Nanobody substitutions against a rotifer fucosyltransferase

One arginine stands out on the target, an L-fucosyltransferase from Bdelloidea: it rises from a strand to meet both an aromatic ring and an acidic side chain of the starting binder, a 115-residue nanobody. All structures and outcomes here are computed, with binding judged from predicted complexes rather than measured.

Target sequence: MNRSTTTCVGIHIRRGDFLLVRRASSDQYILNAMNHFVSKYHLVRFIIATDDKSYCRKLFNKRNDVIFTPNSFSAAHDLTVLTLCDHLIITVGTFGWWGAFLNNKTGEILTDSKADFSPIDVNCARDAYFPYWFSFLNHTI

Starting nanobody: EVQLVESGGGLVQTGDSLRLSCAASGSISNFAYMAWFRQAPGKQRELVARVMSDGDIYYADFAKVRFTISRDTAKQTVYLQMSSLRPEDTAVYYCAVFTPFVDYWGQGTQVTVSS

Backbone model:
């Protein structure tokens, strides 16, 4: 009786090589995307896969609804975790995109509308970078 | 299935120490973290401390100096060592295990600190 099922939302946060001056997803996008799921589902557990746990621990330090992938996990383990979540929040970077693309659930995939992924090469055979089932969250929200 | 059994609560005086224990039966996932929460009468349940499977620890501000969380991974047991107890520490203390898909809670153990 003392158990509760949660809705699992994976979050991939890439901050690695920001020395290239890429438009990283903002704190506000990440928090707004989390609020979207909290407002929509009864009990949410967020699973964080990130290359910068120090940043994420600061961002989420007062939250009780966040779990990090273990430090012992490889990139492949983190990718697998993302594919098993009910829903996903992805940020700048192809790693999170692949986690979402390979995810075998029918849940929501939220993407930052201001991500620094320009449309890929305009070759039509190759320009379907964002599948139609990915959703975008506006920065102003 | 995971079940949590807390122990170590009781009535103590201001300045005393107390050690809470929580043992988990059943298999805990590699993602699980173990935590202590407390709930004083008329107040919302609040985090005291948590420890992740990799040993990473976080304390609430009120607990940082006086409380120490630790765990024994082999025994699947988490401890809360409470020192310099104050009347405002009076609460029901709950053990929790959080996993990606299921949260588990203990029944709670009462800690009462008299002046």
């Amino acid at each position: 009786m003392n158990r509760s099922t949660t809705t699992c939302v994976g979050i991939h946060i890439r901050r690695g090589d920001f020395l290239l001056v890429r438009r990283a997803s903002s704190d506000q996008y990440i928090l707004n995307a989390m609020n979207h799921f909290v407002s929509k589902y009864h009990l949410v557990r967020f699973i964080i896969a990130t290359d910068d746990k120090s940043y994420c621990r600061k961002l989420f330090n007062k939250r009780n609804d966040v779990i990090f992938t273990p430090n012992s996990f490889s990139a492949a383990h983190d990718l697998t975790v993302l594919t098993l979540c009910d829903h996903l929040i992805i940020t700048v970077g192809t790693f999170g995109w692949w986690g979402a693309f390979l995810n075998n659930k029918t849940g929501e995939i939220l993407t930052d509308s201001k991500a620094d992924f320009s449309p890929i090469d305009v070759n039509c055979a190759r320009d379907a970078y964002f599948p139609y089932w990915f959703s975008f969250l506006n920065h102003t929200i | 299935e995971v079940q949590l059994v807390e122990s170590g609560g009781g009535l103590v005086q201001t300045g005393d120490s107390l050690r809470l224990s929580c043992a988990a039966s059943g298999s805990i996932s590699n993602f699980a973290y173990m935590a202590w929460f407390r709930q004083a009468p008329g107040k919302q349940r609040e985090l005291v401390a948590r420890v992740m499977s990799d040993g990473d620890i976080y304390y609430a501000d009120f607990a940082k100096v006086r409380f120490t969380i630790s765990r024994d991974t082999a025994k699947q047991t988490v401890y809360l060592q409470m020192s310099s107890l104050r009347p405002e520490d009076t609460a029901v203390y709950y053990c929790a295990v959080f996993t990606p898909f299921v949260d588990y809670w203990g029944q709670g153990t009462q800690v009462t600190v008299s002046s």

Nanobody residues are numbered sequentially, not by an antibody scheme. Each mutant is made from, and compared with, the best design so far, called the incumbent.

1. Consider F98K, V102S and D103Y, all in CDR3. Phe98 rests against target Arg45 and Val102 against target Arg3, while Asp103 forms a salt bridge with Arg45 and a backbone hydrogen bond with target Ser4. Do they raise, lower or preserve predicted binding? Result: They lower it sharply, and no reliable pose emerges. Removing Arg45's acidic partner while placing a positive charge nearby is a plausible cause, though the three substitutions cannot be separated.

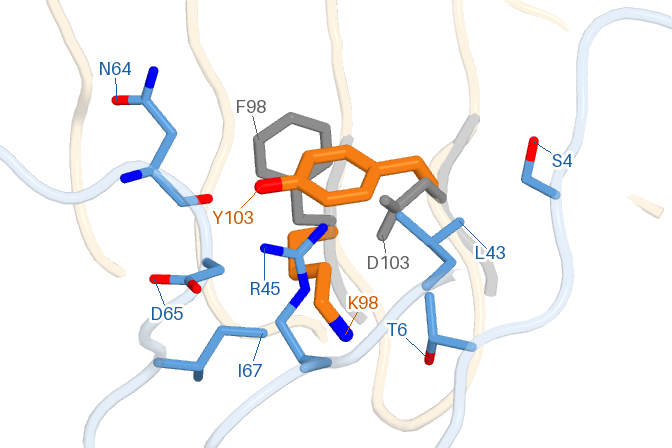
D103Y and F98K laid onto the incumbent's pose near target Ser4 and Arg45, with old side chains gray, new ones orange and target residues blue. Each close-up shows one of several predicted models, with close polar atoms joined by dashes; the description keeps to bonds found in a majority of the models.

2. In CDR1, Phe31 lies against target Pro70, Phe73 and Val81. In CDR3, Pro100 touches target Ile47 and hydrogen-bonds through its backbone to target Thr6, and Tyr104 leans on target Arg3. True or false: F31Y, P100A and Y104W together would cost the binder some predicted binding. Result: True, and the loss is large. The model cannot place the mutant confidently. A hydroxyl in a greasy patch, a floppier loop or a bulkier ring could each be responsible.

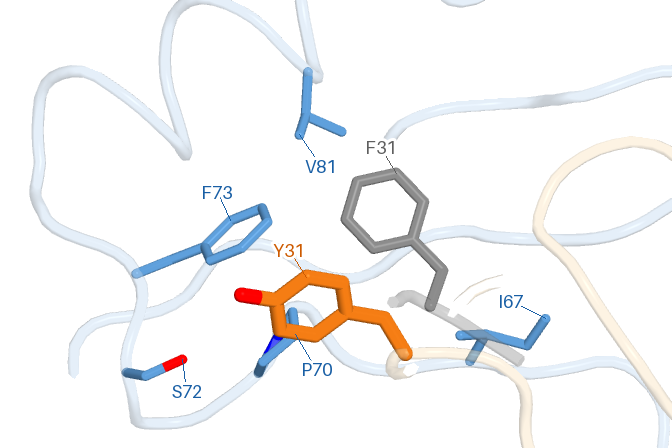
F31Y overlaid on the incumbent's pose, beside target Pro70, Phe73 and Val81.

3. Tyr33 in CDR1 hydrogen-bonds to the backbone of target Asn64 and touches target Ile67. With Y33H, does the binder become less sticky in the model? Result: No, it is about equally sticky, and the incumbent stays. Histidine keeps the Ile67 contact without the hydrogen bond, which suggests that the bond contributes little.

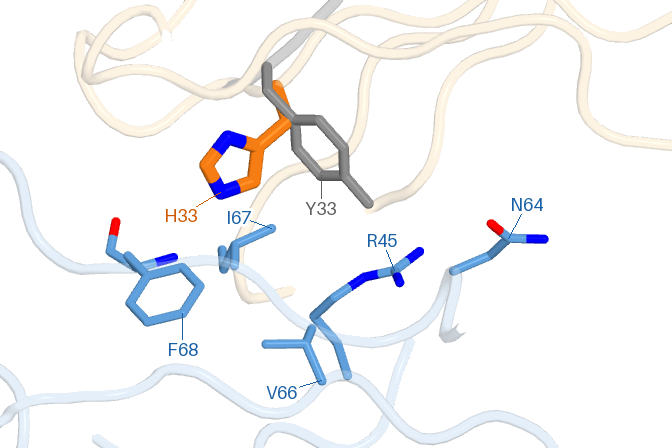
Y33H with target Asn64, Val66 and Ile67.

4. Phe101 in CDR3 makes two hydrogen bonds from its backbone to target Thr6 and sets its ring against target Cys8. Tighter or looser predicted binding after F101I? Result: Much looser, with no dependable pose. Isoleucine is also hydrophobic, so greasiness alone seems insufficient. Its short, branched shape may fit poorly here.

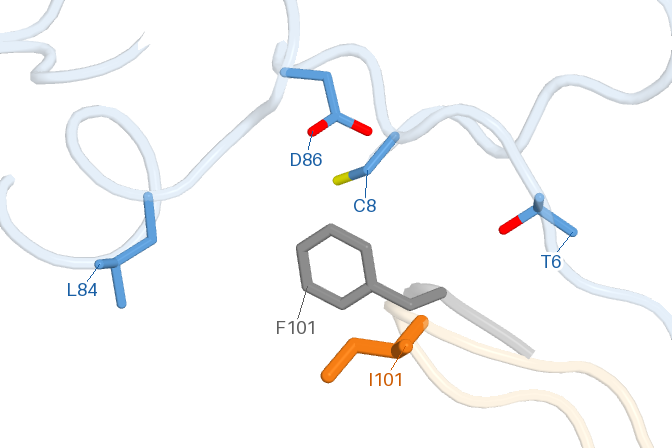
F101I laid onto the incumbent's pose near target Thr6, Cys8 and Leu84.

5. Hypothetically, would F101L, replacing that same ring beside target Thr6 and Cys8, make the modelled binding worse or better? Result: Far worse, again without a trustworthy pose. Leucine branches farther from the backbone than isoleucine, so the branch point is unlikely to be the whole problem. Both may lack the reach or flat surface of phenylalanine.

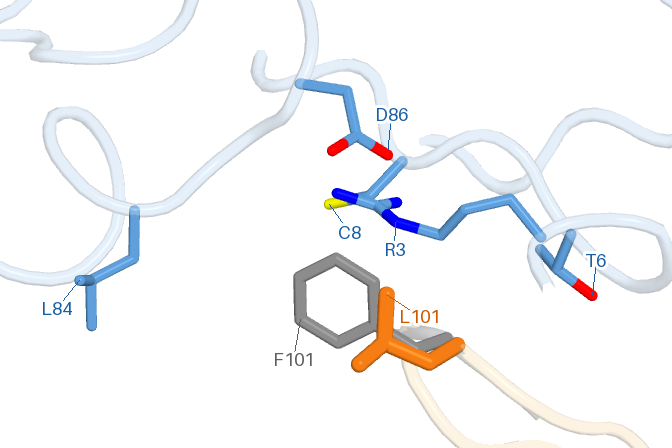
F101L among target Thr6, Cys8, Leu84 and Asp86.

6. Consider D54P, F101W and Y104F. Asp54 in CDR2 touches target Pro70 and Asn71 and hydrogen-bonds to the latter's backbone; Phe101 meets target Thr6 and Cys8, and Tyr104 meets target Arg3. Is predicted binding raised, lowered or preserved? Result: Preserved, so none is carried forward. Pro54 makes no lasting contact, while Phe104 still touches Arg3. Trp101 keeps the old contacts and extends to target Leu84, consistent with a preference for a long or flat side chain, although gains and losses may be cancelling.

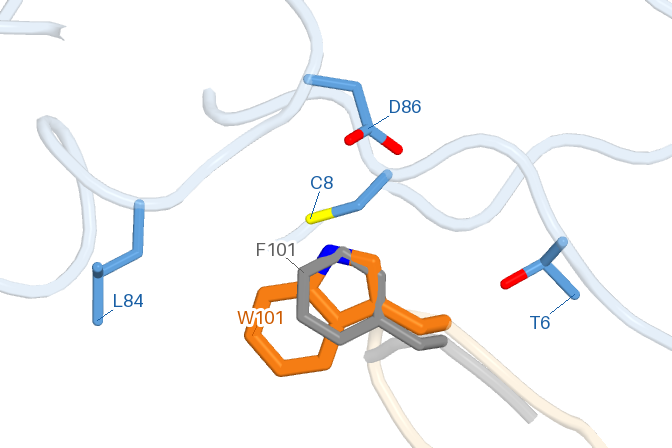
F101W with target Thr6, Cys8 and Leu84.

7. Tyr58 in CDR2 lies against Asn61 on a target helix and hydrogen-bonds to its backbone. True or false: Y58G is expected to weaken binding. Result: True, and severely; the model finds no convincing arrangement. Glycine has no side chain to supply those contacts, and its flexibility may also unsettle CDR2.

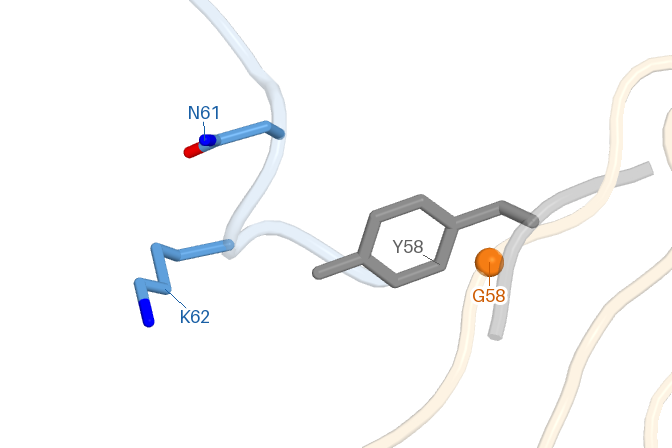
Y58G beside target Asn61 and Lys62.

8. Arg50 in CDR2 only grazes target Asn61 and Arg63. Does R50M leave the binder less sticky, as computed? Result: Yes, far less, and its placement becomes uncertain. Such faint contacts do not explain so large a loss. Methionine offers length but no charge or side-chain hydrogen-bond donors, so arginine's polar tip may matter more than it appears to.

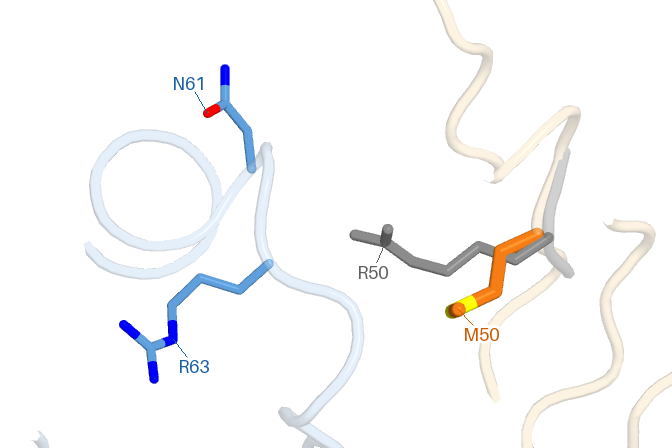
R50M overlaid on the incumbent's pose, near target Asn61 and Arg63.

9. F98Y adds a hydroxyl to the CDR3 ring that rests on target Arg45. Is the prediction tighter or looser binding? Result: Much looser, with no reliable pose to inspect. The contacts offer no clear reason, but there may be no room for anything projecting beyond the ring's tip.

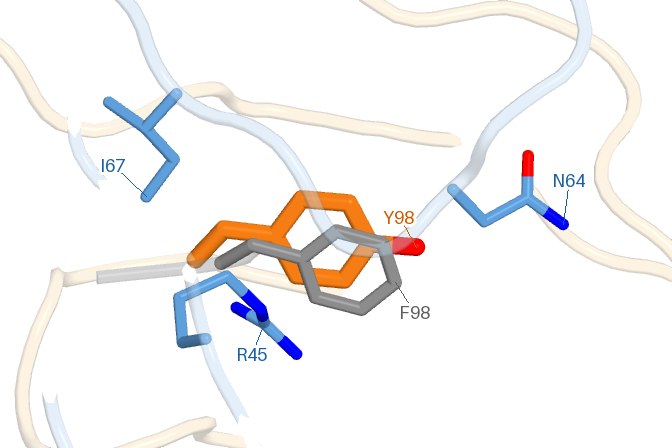
F98Y with target Arg45, Asn64 and Ile67.

10. Phe31 covers target Pro70, Phe73 and Val81, Phe101 meets target Thr6 and Cys8, and Val102 touches target Arg3. Would F31M, F101R and V102H make predicted binding worse or better? Result: Better, and this mutant becomes the incumbent. Met31 keeps the hydrophobic patch and adds target Thr69. Arg101 gives up Cys8 but retains the Thr6 bonds, hydrogen-bonds to the backbone of target Leu84 and forms a salt bridge with target Asp86, despite the like charge of target Lys105 nearby. His102 keeps Arg3 and adds packing and a hydrogen bond with target Thr5. Elsewhere, binder Arg50 gains a bond to the backbone of target Asn61, and binder Asp54 stops packing on target Asn71. The salt bridge is an appealing explanation, but no one substitution can claim the gain.

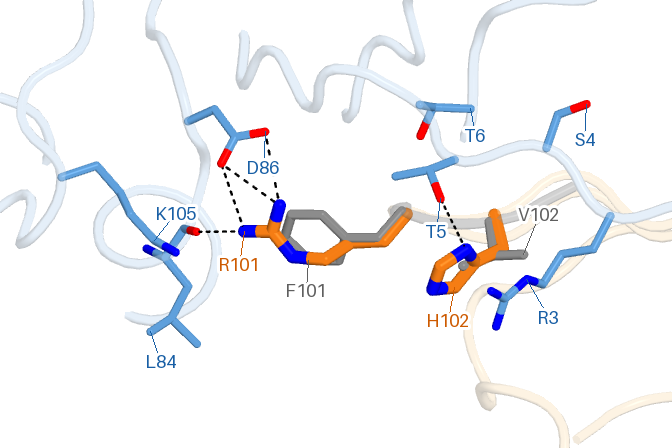
F101R and V102H with target Arg3, Thr5, Thr6, Leu84, Asp86 and Lys105.

11. Consider Y33N, which replaces the CDR1 tyrosine that touches target Ile67 and bonds to the backbone of target Asn64. Does it raise, lower or preserve computed binding? Result: It raises it, and Asn33 joins the incumbent. The asparagine hydrogen-bonds to the backbone of target Val66. Binder Met31 now reaches Ile67, and binder Arg50 gains bonds to Asn64 and the backbone of target Arg63. A small amide may let its neighbors settle closer than either the tyrosine or histidine ring does.

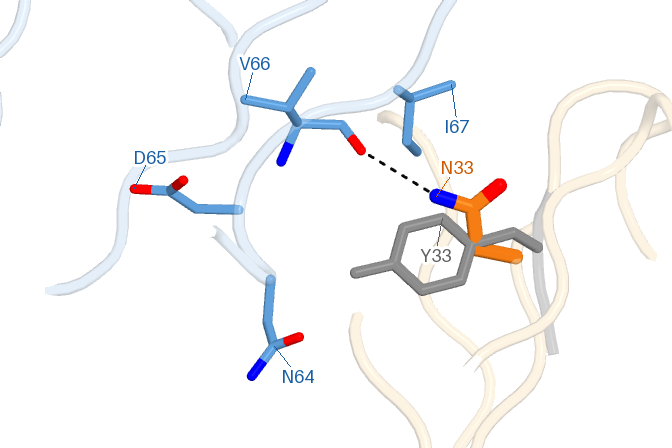
Y33N beside target Asn64, Val66 and Ile67.

12. Binder Arg50 now hydrogen-bonds to target Asn64 and to the backbones of target Asn61 and Arg63. True or false: R50E would cost predicted binding. Result: True, a great deal is lost. Glu50 merely brushes Asn64, and binder Met31, Met52 and Tyr58 lose their packing on target Ile67, Phe68 and Asn61, respectively. New links from binder Ser53 to the backbone of target Phe68 and from binder Asp54 to target Lys53 do not compensate. Backbone carbonyls pair with hydrogen-bond donors, which glutamate and methionine side chains both lack; that probably accounts for both losses here.

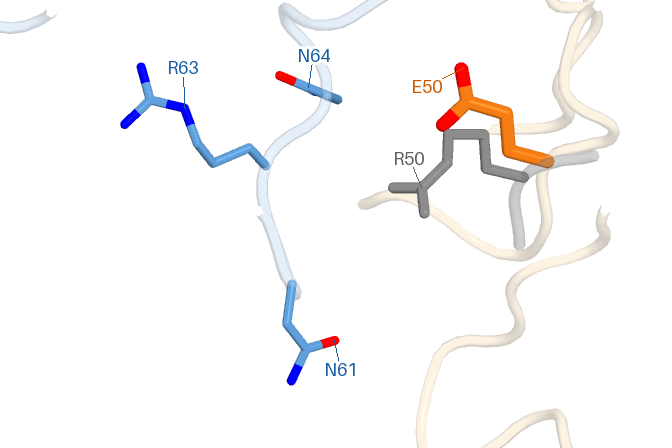
R50E with target Asn61, Arg63 and Asn64.

13. In the incumbent, Asp54 forms a salt bridge with target Arg57, Arg101 engages target Thr6, Leu84 and Asp86, and His102 touches target Arg3 and Thr5. With D54N, R101F and H102R, is the binder predicted to become less sticky? Result: Yes, much less, with no confident placement. Two salt bridges become impossible, and a positive charge arrives beside Arg3. Phe101 serves in the starting design, so the other substitutions or the combination may be responsible.

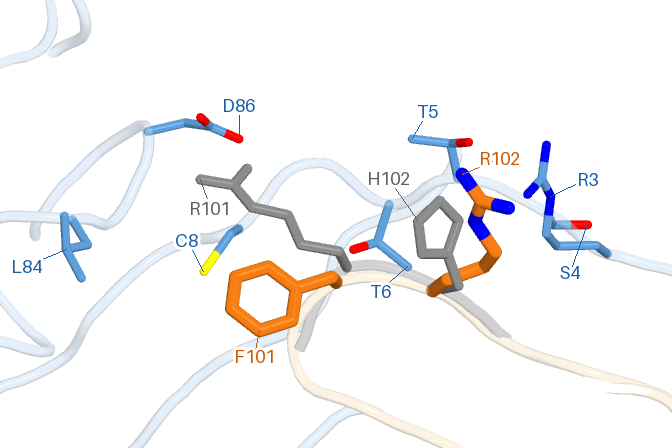
R101F and H102R laid onto the incumbent's pose near target Arg3, Thr5, Leu84 and Asp86.

14. H102V returns the starting residue to CDR3, where histidine touches target Arg3 and Thr5. Tighter or looser in the model? Result: Neither, really, and His102 stays. Valine keeps only the Arg3 contact. Thr5 therefore seems dispensable, which hints that the gain in mutant 10 owes more to Met31, Arg101 or both.

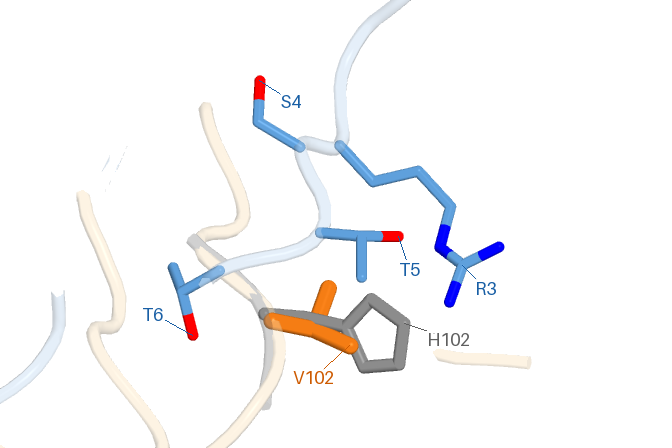
H102V beside target Arg3 and Thr5.

15. Asp54 pairs with target Arg57, Phe98 rests on target Arg45, and Asp103 binds both Arg45 and the backbone of target Ser4. Would D54E, F98Y and D103Y make expected binding worse or better? Result: Far worse, and no credible pose appears. F98Y is damaging by itself in mutant 9 and may suffice here. Losing the Arg45 salt bridge could add to the harm, but Asp103 is not tested alone.

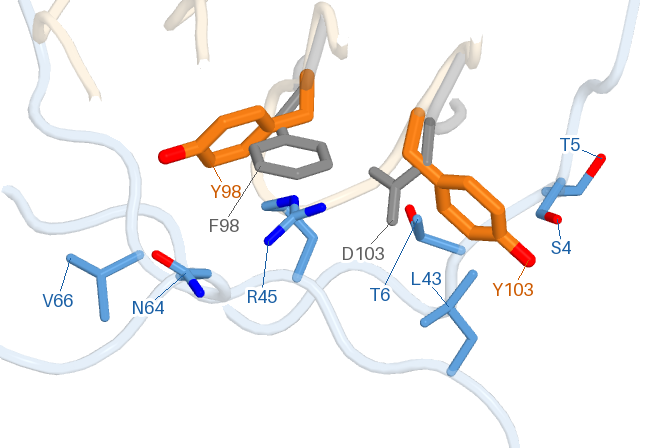
D103Y and F98Y overlaid on the incumbent's pose, near target Ser4, Arg45 and Asn64.

16. Consider F98Q, which puts an amide in place of the ring against target Arg45. Does predicted binding rise, fall or hold? Result: It holds, and the incumbent keeps Phe98. Gln98 still lies against Arg45 and adds a hydrogen bond to the backbone of target Asn64. Binder Asn30, Phe37 and Ser53 pick up contacts, while binder Met31 leaves target Ile67. A ring thus appears optional; flexible, neutral glutamine may adapt to a space that rigid tyrosine cannot.

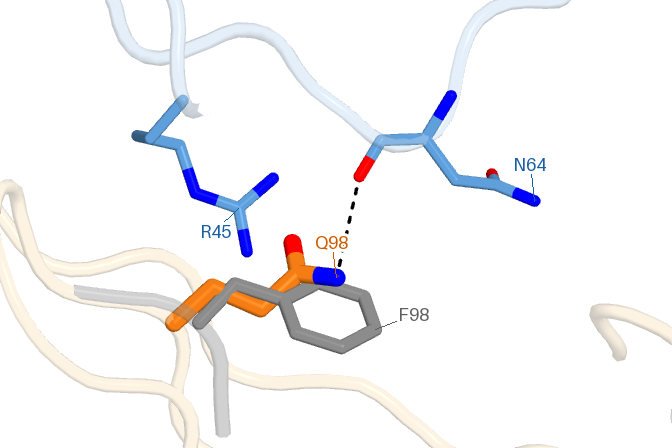
F98Q with target Arg45 and Asn64.

17. Met52 in CDR2 rests against target Phe68. True or false: M52Y would cost the binder some modelled binding. Result: False; it gains binding and becomes the incumbent. Tyr52 keeps Phe68 and also lies against target Arg57, probably because a broad ring suits both an aromatic neighbor and an arginine. Binder Asn30, Asn33 and Phe37 gain packing on target Phe73, Ile67 and Asn64, respectively, while binder Met31 loses Ile67 and binder Tyr58 loses target Lys62.

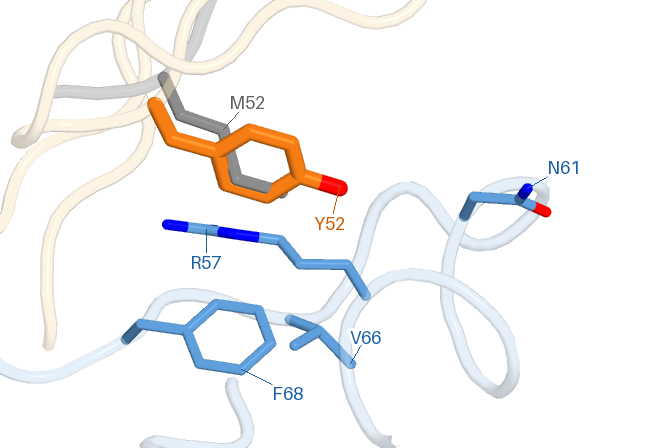
M52Y with target Arg57 and Phe68.

The best design overall is mutant 17, carrying F31M, Y33N, M52Y, F101R and V102H. Its interface is modelled with confidence, and its predicted binding is far better than that of the start.

Final nanobody: EVQLVESGGGLVQTGDSLRLSCAASGSISNMANMAWFRQAPGKQRELVARVYSDGDIYYADFAKVRFTISRDTAKQTVYLQMSSLRPEDTAVYYCAVFTPRHDYWGQGTQVTVSS

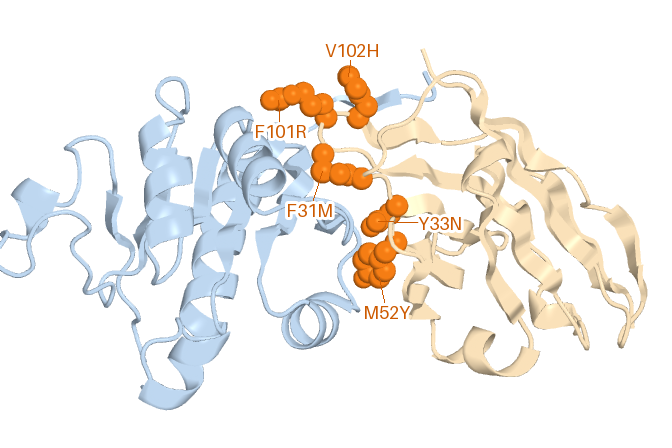
The final complex, with the target pale blue, the binder pale orange and the side chains that differ from the start shown as orange spheres.

For this target, the predictions favor a binder whose CDR3 and adjoining Trp105 run along the target's N-terminal stretch, with backbone hydrogen bonds to Asn2, Ser4 and Thr6. Binder position 101 suits a long or flat side chain, with arginine able to reach target Asp86. Target Arg45 is best met by phenylalanine or glutamine at binder position 98, with Asp103 retained, while position 102 accepts histidine or valine.

In CDR1, they favor a hydrophobic residue at 31 over target Pro70, Phe73 and Val81, and asparagine at 33 beside the backbone of target Val66. In CDR2, they favor Arg50 donating hydrogen bonds to the target stretch from Asn61 to Asn64, Tyr52 against target Phe68 and Arg57, and Tyr58 against Asn61; binder Asp54 and Asp56 supply salt bridges to Arg57, though Asp54 appears replaceable in at least one combination. The predictions argue against isoleucine or leucine at 101, tyrosine at 98, methionine or glutamate at 50, and glycine at 58.